Interviewer: The target is a type VI secretion protein from Erwiniaceae: MKKFLMLFALTLSPAALAITPPVPDSFKQPQIFSNWLLNRCAGKASTDKAFTNDAFKSASAWLEVSHLPVEAFSDGDKLINAYLKMNLTGSVTGNFNMMKCTLLSQSQDAEALYNKYKK

The starting nanobody, numbered sequentially along its chain, is: QVQLVETGGGLVQPGGSLKLSCAASGSTIRNLLMGWYRQAPGKQRELVATMTLSGSAKSEDSVKGRFTISRDNAKNTVYLQMNSLKPEDTAVYYCNAFDAASPKGEYWGQGTQVTVSS

Predicted structure:
């Protein structure tokens, strides 16, 4: 009597890199504001509705853990608009809106705005 | 466009209570970062309480334990329950919103007067 034992081969998914994403609430308040500026700026720069919705929701997640008052985000939108209107020059043609958003999020202008409202 | 309308202000004796309402139109309140501000005569406007997008309430230290912000999504309305009122709470109370779901930003209501006096 032959019993064929069929071993269930568990097809494991390809081993992914082990990741330990940081928790948004673990960031320092200045970095939380910079991250909000980056995501908010990306959403304001895009004309793609799905991307804009995701970017605004991502920014809202950073806003949720911010200690800043509402005025900081209102002034933040004004600063974003100023950065998106500037002209970047280079050898490649394009609007470079994501570069503008990155520059903003790391800027002394962003730091000054944070310090204006941090209390 | 978002519009905010405050109601529920009035005259109340020290130790009394009031409940302010802020009805929003033009956007769902789930997309609004909302807060209550107040401005007493000769003073700068100050934040009193905030309601996050997820519905978490935060009250400022000056009113902590006495004032509670809440919301009713079905009525698209935010409330400020004010208990143990003091003469120093006398001010115009403003509802404020930041529209997190659109590129347009901040909106203010017209304000409602709260007077705490004997």
């Amino acid at each position: 009597m032959k019993k064929f034992l069929m071993l269930f081969a568990l097809t494991l998914s390809p081993a992914a890199l082990a990741i330990t994403p940081p928790v948004p609430d673990s960031f320092k308040q200045p970095q939380i504001f910079s991250n909000w500026l980056l995501n908010r700026c990306a959403g304001k720069a895009s004309t793609d509705k799905a991307f804009t919705n995701d970017a605004f929701k991502s920014a809202s997640a950073w806003l949720e853990v911010s200690h800043l008052p509402v005025e900081a985000f209102s002034d933040g939108d004004k600063l974003i608009n100023a950065y998106l209107k500037m002209n970047l020059t280079g050898s490649v043609t394009g609007n470079f809106n994501m570069m503008k958003c990155t520059l903003l999020s790391q800027s002394q202008d962003a730091e000054a705005l944070y310090n204006k409202y941090k209390k | 466009q978002v519009q905010l309308v405050e109601t529920g202000g009035g005259l109340v004796q020290p130790g009394g209570s009031l409940k302010l309402s802020c009805a929003a139109s033009g956007s769902t309140i789930r997309n609004l970062l909302m807060g209550w501000y107040r401005q007493a005569p000769g003073k700068q406007r100050e934040l009193v309480a905030t309601m996050t997008l997820s519905g978490s309430a935060k009250s400022e230290d000056s009113v902590k334990g006495r004032f509670t912000i809440s919301r009713d999504n079905a009525k698209n309305t935010v409330y400020l329950q004010m208990n143990s009122l003091k003469p120093e709470d006398t001010a115009v109370y403003y509802c404020n919103a930041f529209d997190a779901a659109s590129p347009k930003g901040e909106y203010w209501g017209q304000g409602t007067q709260v007077t705490v006096s004997s």

Designer: All structures and binding outcomes here are computed, and none has been checked by experiment.

Interviewer: Tell me plainly whether G105N helps or harms binding.

Designer: It is predicted to harm it. The binder's G105, in the CDR3 loop, only grazes the target's D77, and with asparagine there the complex cannot be placed reliably. The loop may need glycine's small size or backbone freedom.

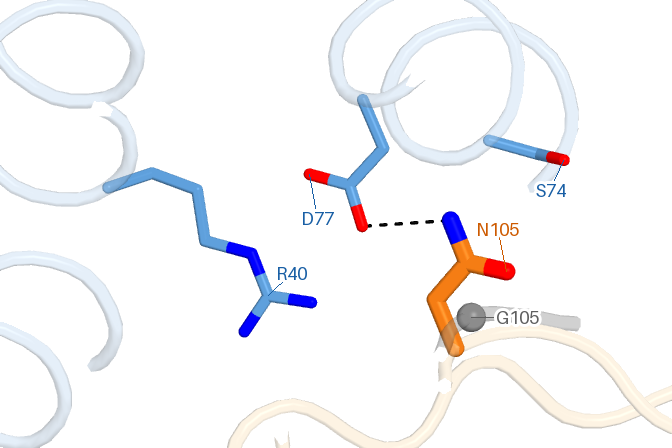
G105N near the target's R40, S74 and D77, with the old side chain gray, the new one orange and target residues blue. Each close-up shows one of several predicted models, with close polar atoms joined by dashes; only those that persist from model to model count as bonds in the text.

Interviewer: Consider F98A. Does it raise, lower or preserve binding?

Designer: It lowers predicted binding. F98, also in CDR3, rests against the target's W36, R40, L63, F73, S74 and D77. Alanine gives no dependable binding arrangement, probably because a methyl group cannot fill the ring's place.

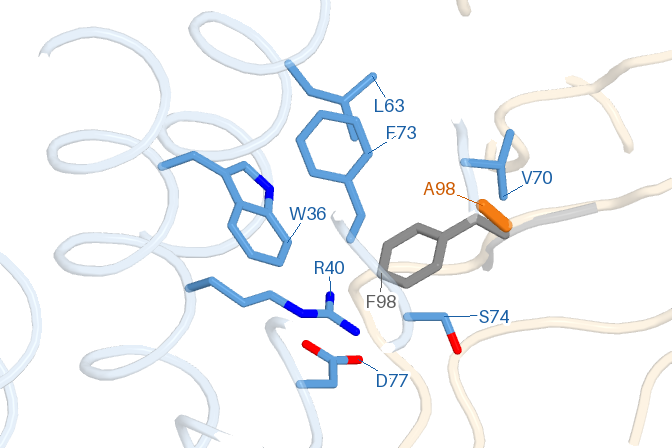
F98A overlaid on the earlier complex, among target residues including W36, L63 and F73.

Interviewer: Does the G105R candidate outperform the parent sequence?

Designer: No, it is expected to underperform. Arginine could in principle pair with the target's D77, which glycine merely brushes, yet the binder's placement becomes uncertain. Like asparagine, it may crowd or stiffen the loop.

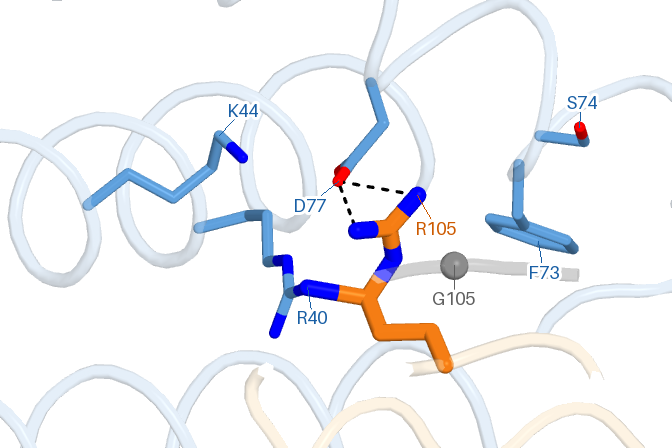
G105R near the target's R40, K44 and D77.

Interviewer: Does L53Y reduce affinity?

Designer: Yes, modelled affinity decreases. The binder's L53, in CDR2, lies against S60 on a target helix. Tyrosine may be too bulky there, but without a trustworthy structure that remains a guess.

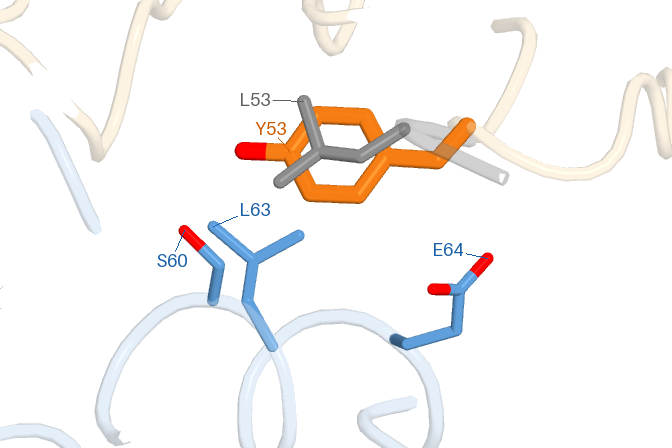
L53Y beside the target's S60, L63 and E64.

Interviewer: Should the S102L candidate bind worse than the parent sequence?

Designer: No, it should bind about equally in the prediction. This CDR3 residue hydrogen-bonds to the target's R40 through its backbone, which leucine does just as serine did. The binder's Y37 loses a hydrogen bond to the target's E71 with no evident net cost. The starting design remains the parent sequence.

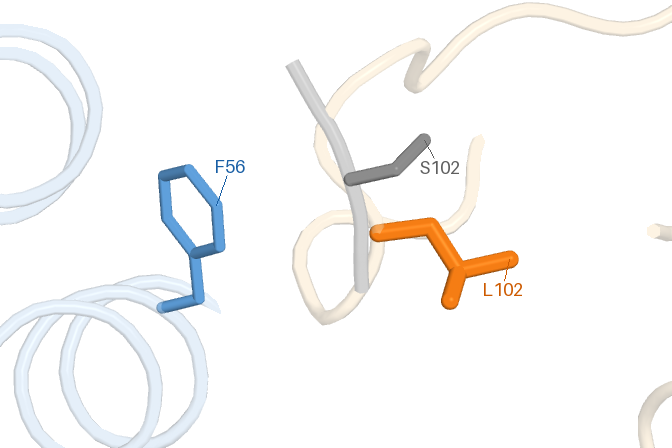
S102L near the target's F56.

Interviewer: Tell me what F98Y does to affinity.

Designer: It raises predicted affinity, and this candidate becomes the parent sequence. The ring still sits against the target's W36, L63, F73 and D77, now meets V70 rather than S74, and gains hydrogen bonds to R40 and D77. Tyrosine seems suited to a hydrophobic patch with charged neighbours, even though the binder's P103 loses its backbone hydrogen bond to the target's K44.

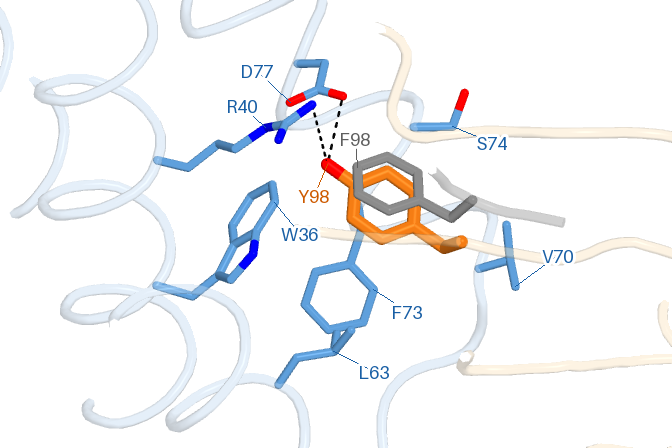
F98Y among target residues including W36, R40, F73 and D77.

Interviewer: Does T52Y help or harm?

Designer: It helps greatly in the model, so it joins F98Y in the parent sequence. T52, in CDR2, hydrogen-bonded to the target's E64 at the start but has no stable contact once F98Y is present. Tyrosine reaches a target loop, lying against H67 and hydrogen-bonding to its backbone, which plausibly provides a second anchor. The binder's A101 also gains a backbone hydrogen bond to the target's S60.

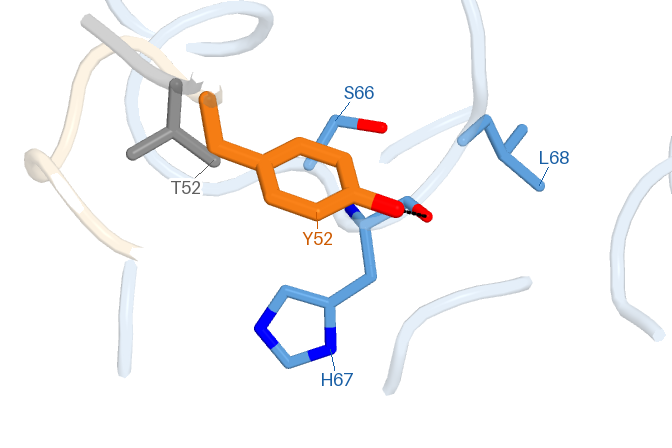
T52Y beside the target's S66, H67 and L68.

Interviewer: Consider Y98S. Is binding raised, lowered or preserved?

Designer: Computed binding drops sharply, and no convincing complex emerges. Serine keeps a hydroxyl but is presumably too short to cover the target's hydrophobic patch or reach R40 and D77 as tyrosine does.

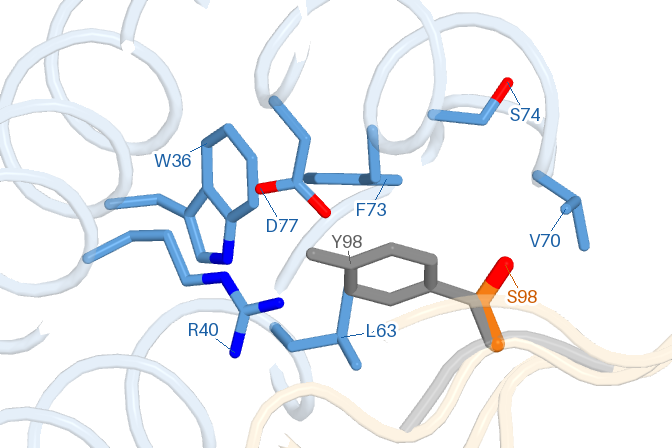
Y98S overlaid on the earlier complex, among target residues including W36, R40, F73 and D77.

Interviewer: Does G35S outperform the parent sequence?

Designer: No, it is predicted to underperform. The binder's G35, in CDR1, makes no lasting contact, while serine just brushes the target's V70. The binder's Y37 also picks up V70, but its L47 and E106 stop resting against the target's P69 and S74, respectively. Even a small side chain seems to shift the fit.

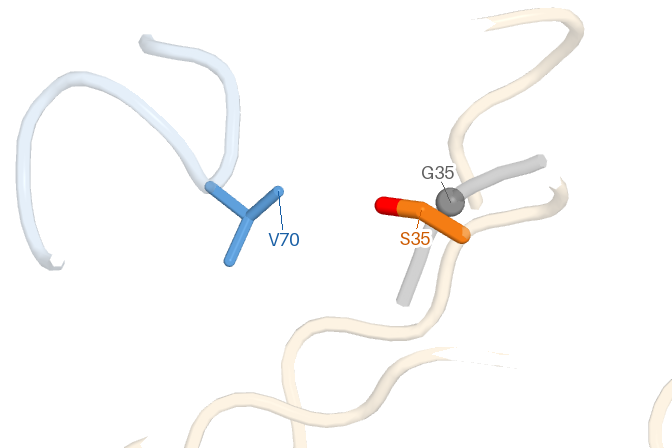
G35S near the target's V70.

Interviewer: Does I29V reduce affinity?

Designer: No, predicted affinity holds steady. Neither side chain at this CDR1 position keeps contact with the target, so trimming one carbon appears to matter little. The parent sequence retains isoleucine.

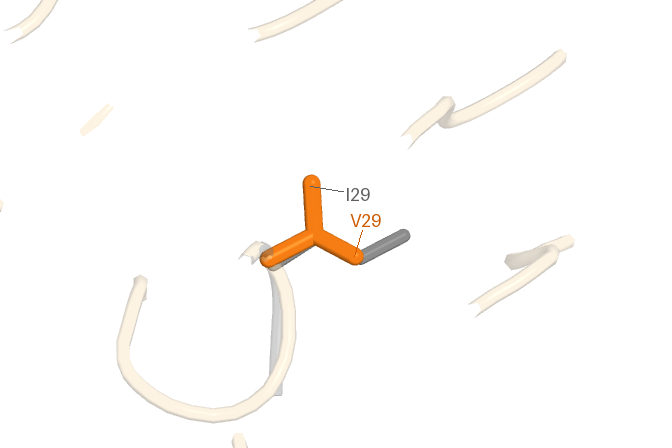
I29V, with no target residue close enough to draw.

Interviewer: Should Y52P bind worse than the parent sequence?

Designer: Yes, it is expected to bind much worse. Proline loses both of tyrosine's interactions with the target's H67, and the binder's L47, A101 and E106 lose contacts too. Its L33 newly meets the target's P69 and its S54 hydrogen-bonds to the E64 backbone, but these apparently cannot compensate.

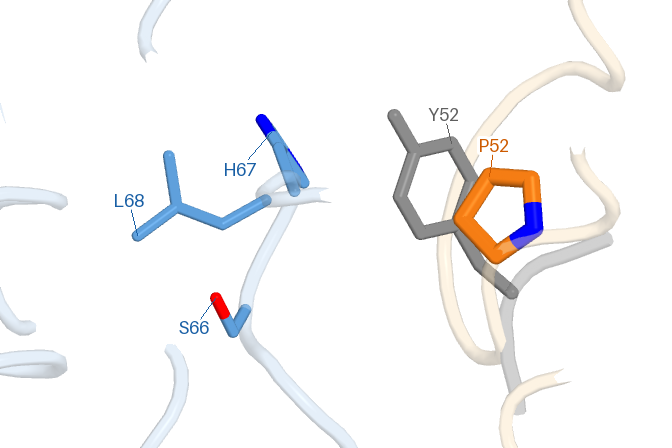
Y52P beside the target's S66, H67 and L68.

Interviewer: What does Y52S do to affinity?

Designer: It lowers modelled affinity substantially. Serine holds no contact with the target's H67, and the bond from the binder's A101 to the target's S60 disappears. A hydroxyl seems of little use without the ring to carry it across the gap.

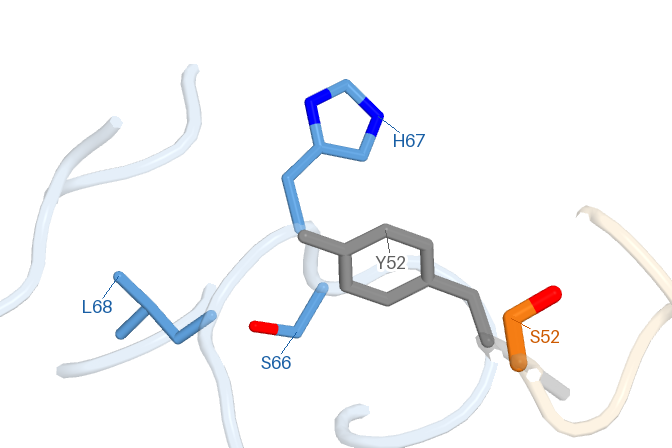
Y52S beside the target's S66, H67 and L68.

Interviewer: Plainly, does G35I help or harm?

Designer: It harms predicted binding badly. Unlike glycine, isoleucine presses against the target's V70. However, the binder's L33 loses V70, its L47 loses P69, and its Y52 loses the hydrogen bond to H67. Taken with the milder loss for serine, this suggests that bulk here wedges neighbouring contacts apart.

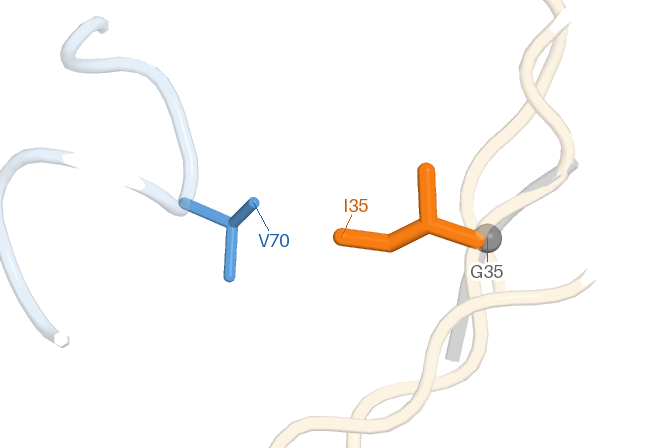
G35I near the target's V70, with the earlier binder overlaid on the new pose.

Interviewer: Consider Y52A. Does it raise, lower or preserve binding?

Designer: It lowers computed binding by a wide margin. Alanine gives up the contacts with the target's H67, and the binder's L47 leaves the target's P69. Since alanine and serine both fare poorly, the proline result probably owes much to the missing tyrosine too.

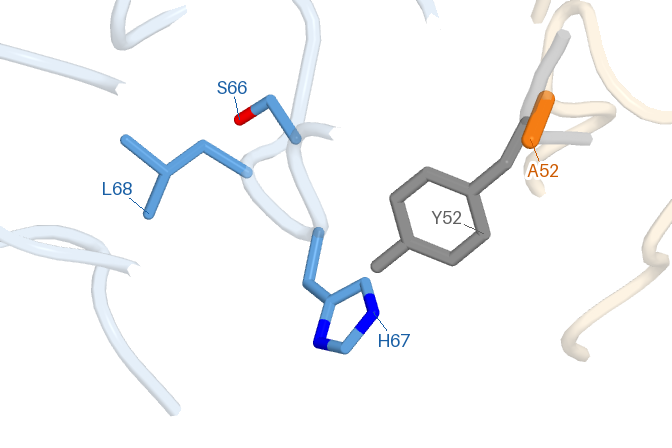
Y52A beside the target's S66, H67 and L68.

Interviewer: Does Y98F outperform the parent sequence?

Designer: No, it underperforms in the prediction. Restoring phenylalanine keeps most of the ring's packing but removes the hydrogen bonds to the target's R40 and D77. The two residues differ only by a hydroxyl, so that group appears to contribute even with Y52 present.

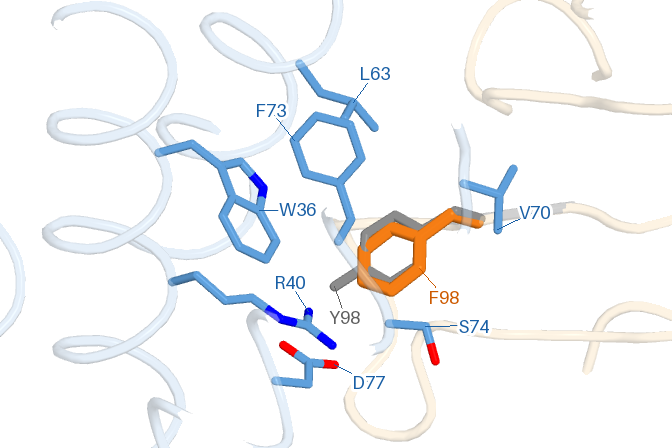
Y98F among target residues including W36, R40, F73 and D77.

Interviewer: Does Y98H reduce affinity?

Designer: Yes, predicted affinity falls steeply. Histidine keeps only the target's L63 and F73, losing W36, V70 and the bonds to R40 and D77. The binder's E106 also leaves V70. This smaller, more polar ring probably neither fills the patch nor reaches its charged neighbours.

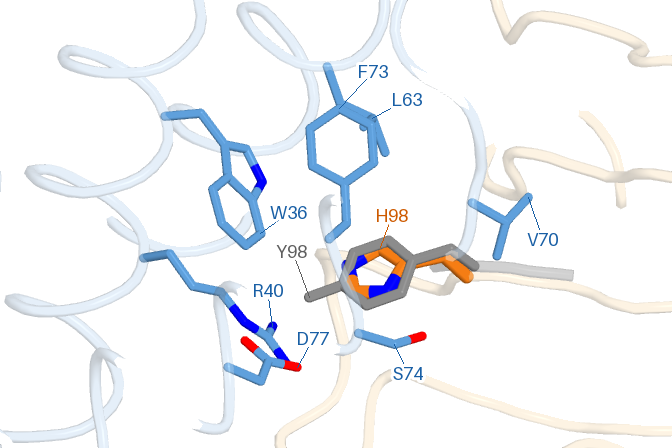
Y98H among target residues including W36, L63 and F73.

Interviewer: Should N96V bind worse than the parent sequence?

Designer: No, it is predicted to bind better, and the mutation is kept. Both residues, at the base of CDR3, sit against the target's V70, but hydrophobic valine is plausibly a better partner than a polar amide. The binder's framework R45 also gains a salt bridge with the target's E71, while its E106 loses contact with V70.

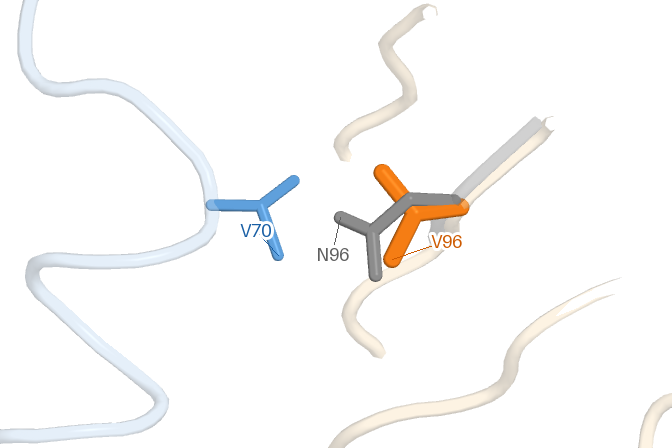
N96V beside the target's V70.

Interviewer: Which design is best overall?

Designer: The one carrying T52Y, N96V and F98Y. It has a confidently modelled interface and far better predicted binding than the start. Its sequence is: QVQLVETGGGLVQPGGSLKLSCAASGSTIRNLLMGWYRQAPGKQRELVATMYLSGSAKSEDSVKGRFTISRDNAKNTVYLQMNSLKPEDTAVYYCVAYDAASPKGEYWGQGTQVTVSS

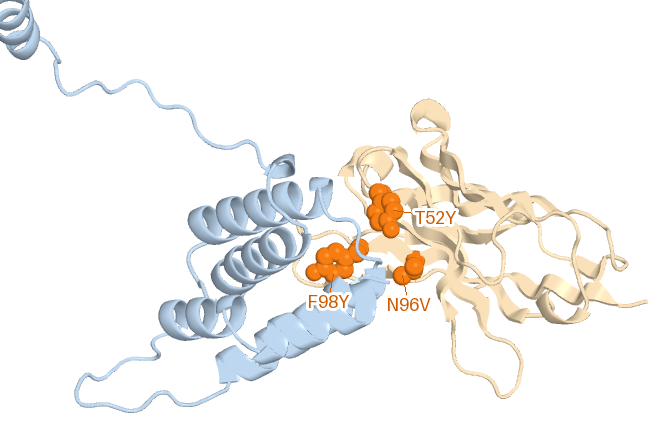
The final complex, with the target pale blue, the binder pale orange and the side chains that differ from the start as orange spheres.

Interviewer: What does this target want from a binder?

Designer: The predictions favor two tyrosines on the binder. Y98 covers the target's W36, L63, V70 and F73 while hydrogen-bonding to R40 and D77, and Y52 reaches the target's H67 and its backbone. They also favor a compact hydrophobic residue at binder position 96, against the target's V70.

Around these, the binder's CDR3 backbone hydrogen-bonds to the target's R40 and S60, and its framework Y37, R45 and L47 engage the target's E71 and P69. Binder positions 29 and 102 tolerate the mutations tried. The predictions argue against small residues at 52 or 98, histidine at 98, tyrosine at 53, and replacing the glycines at 35 and 105, where added side chains seem to cost more than they bring.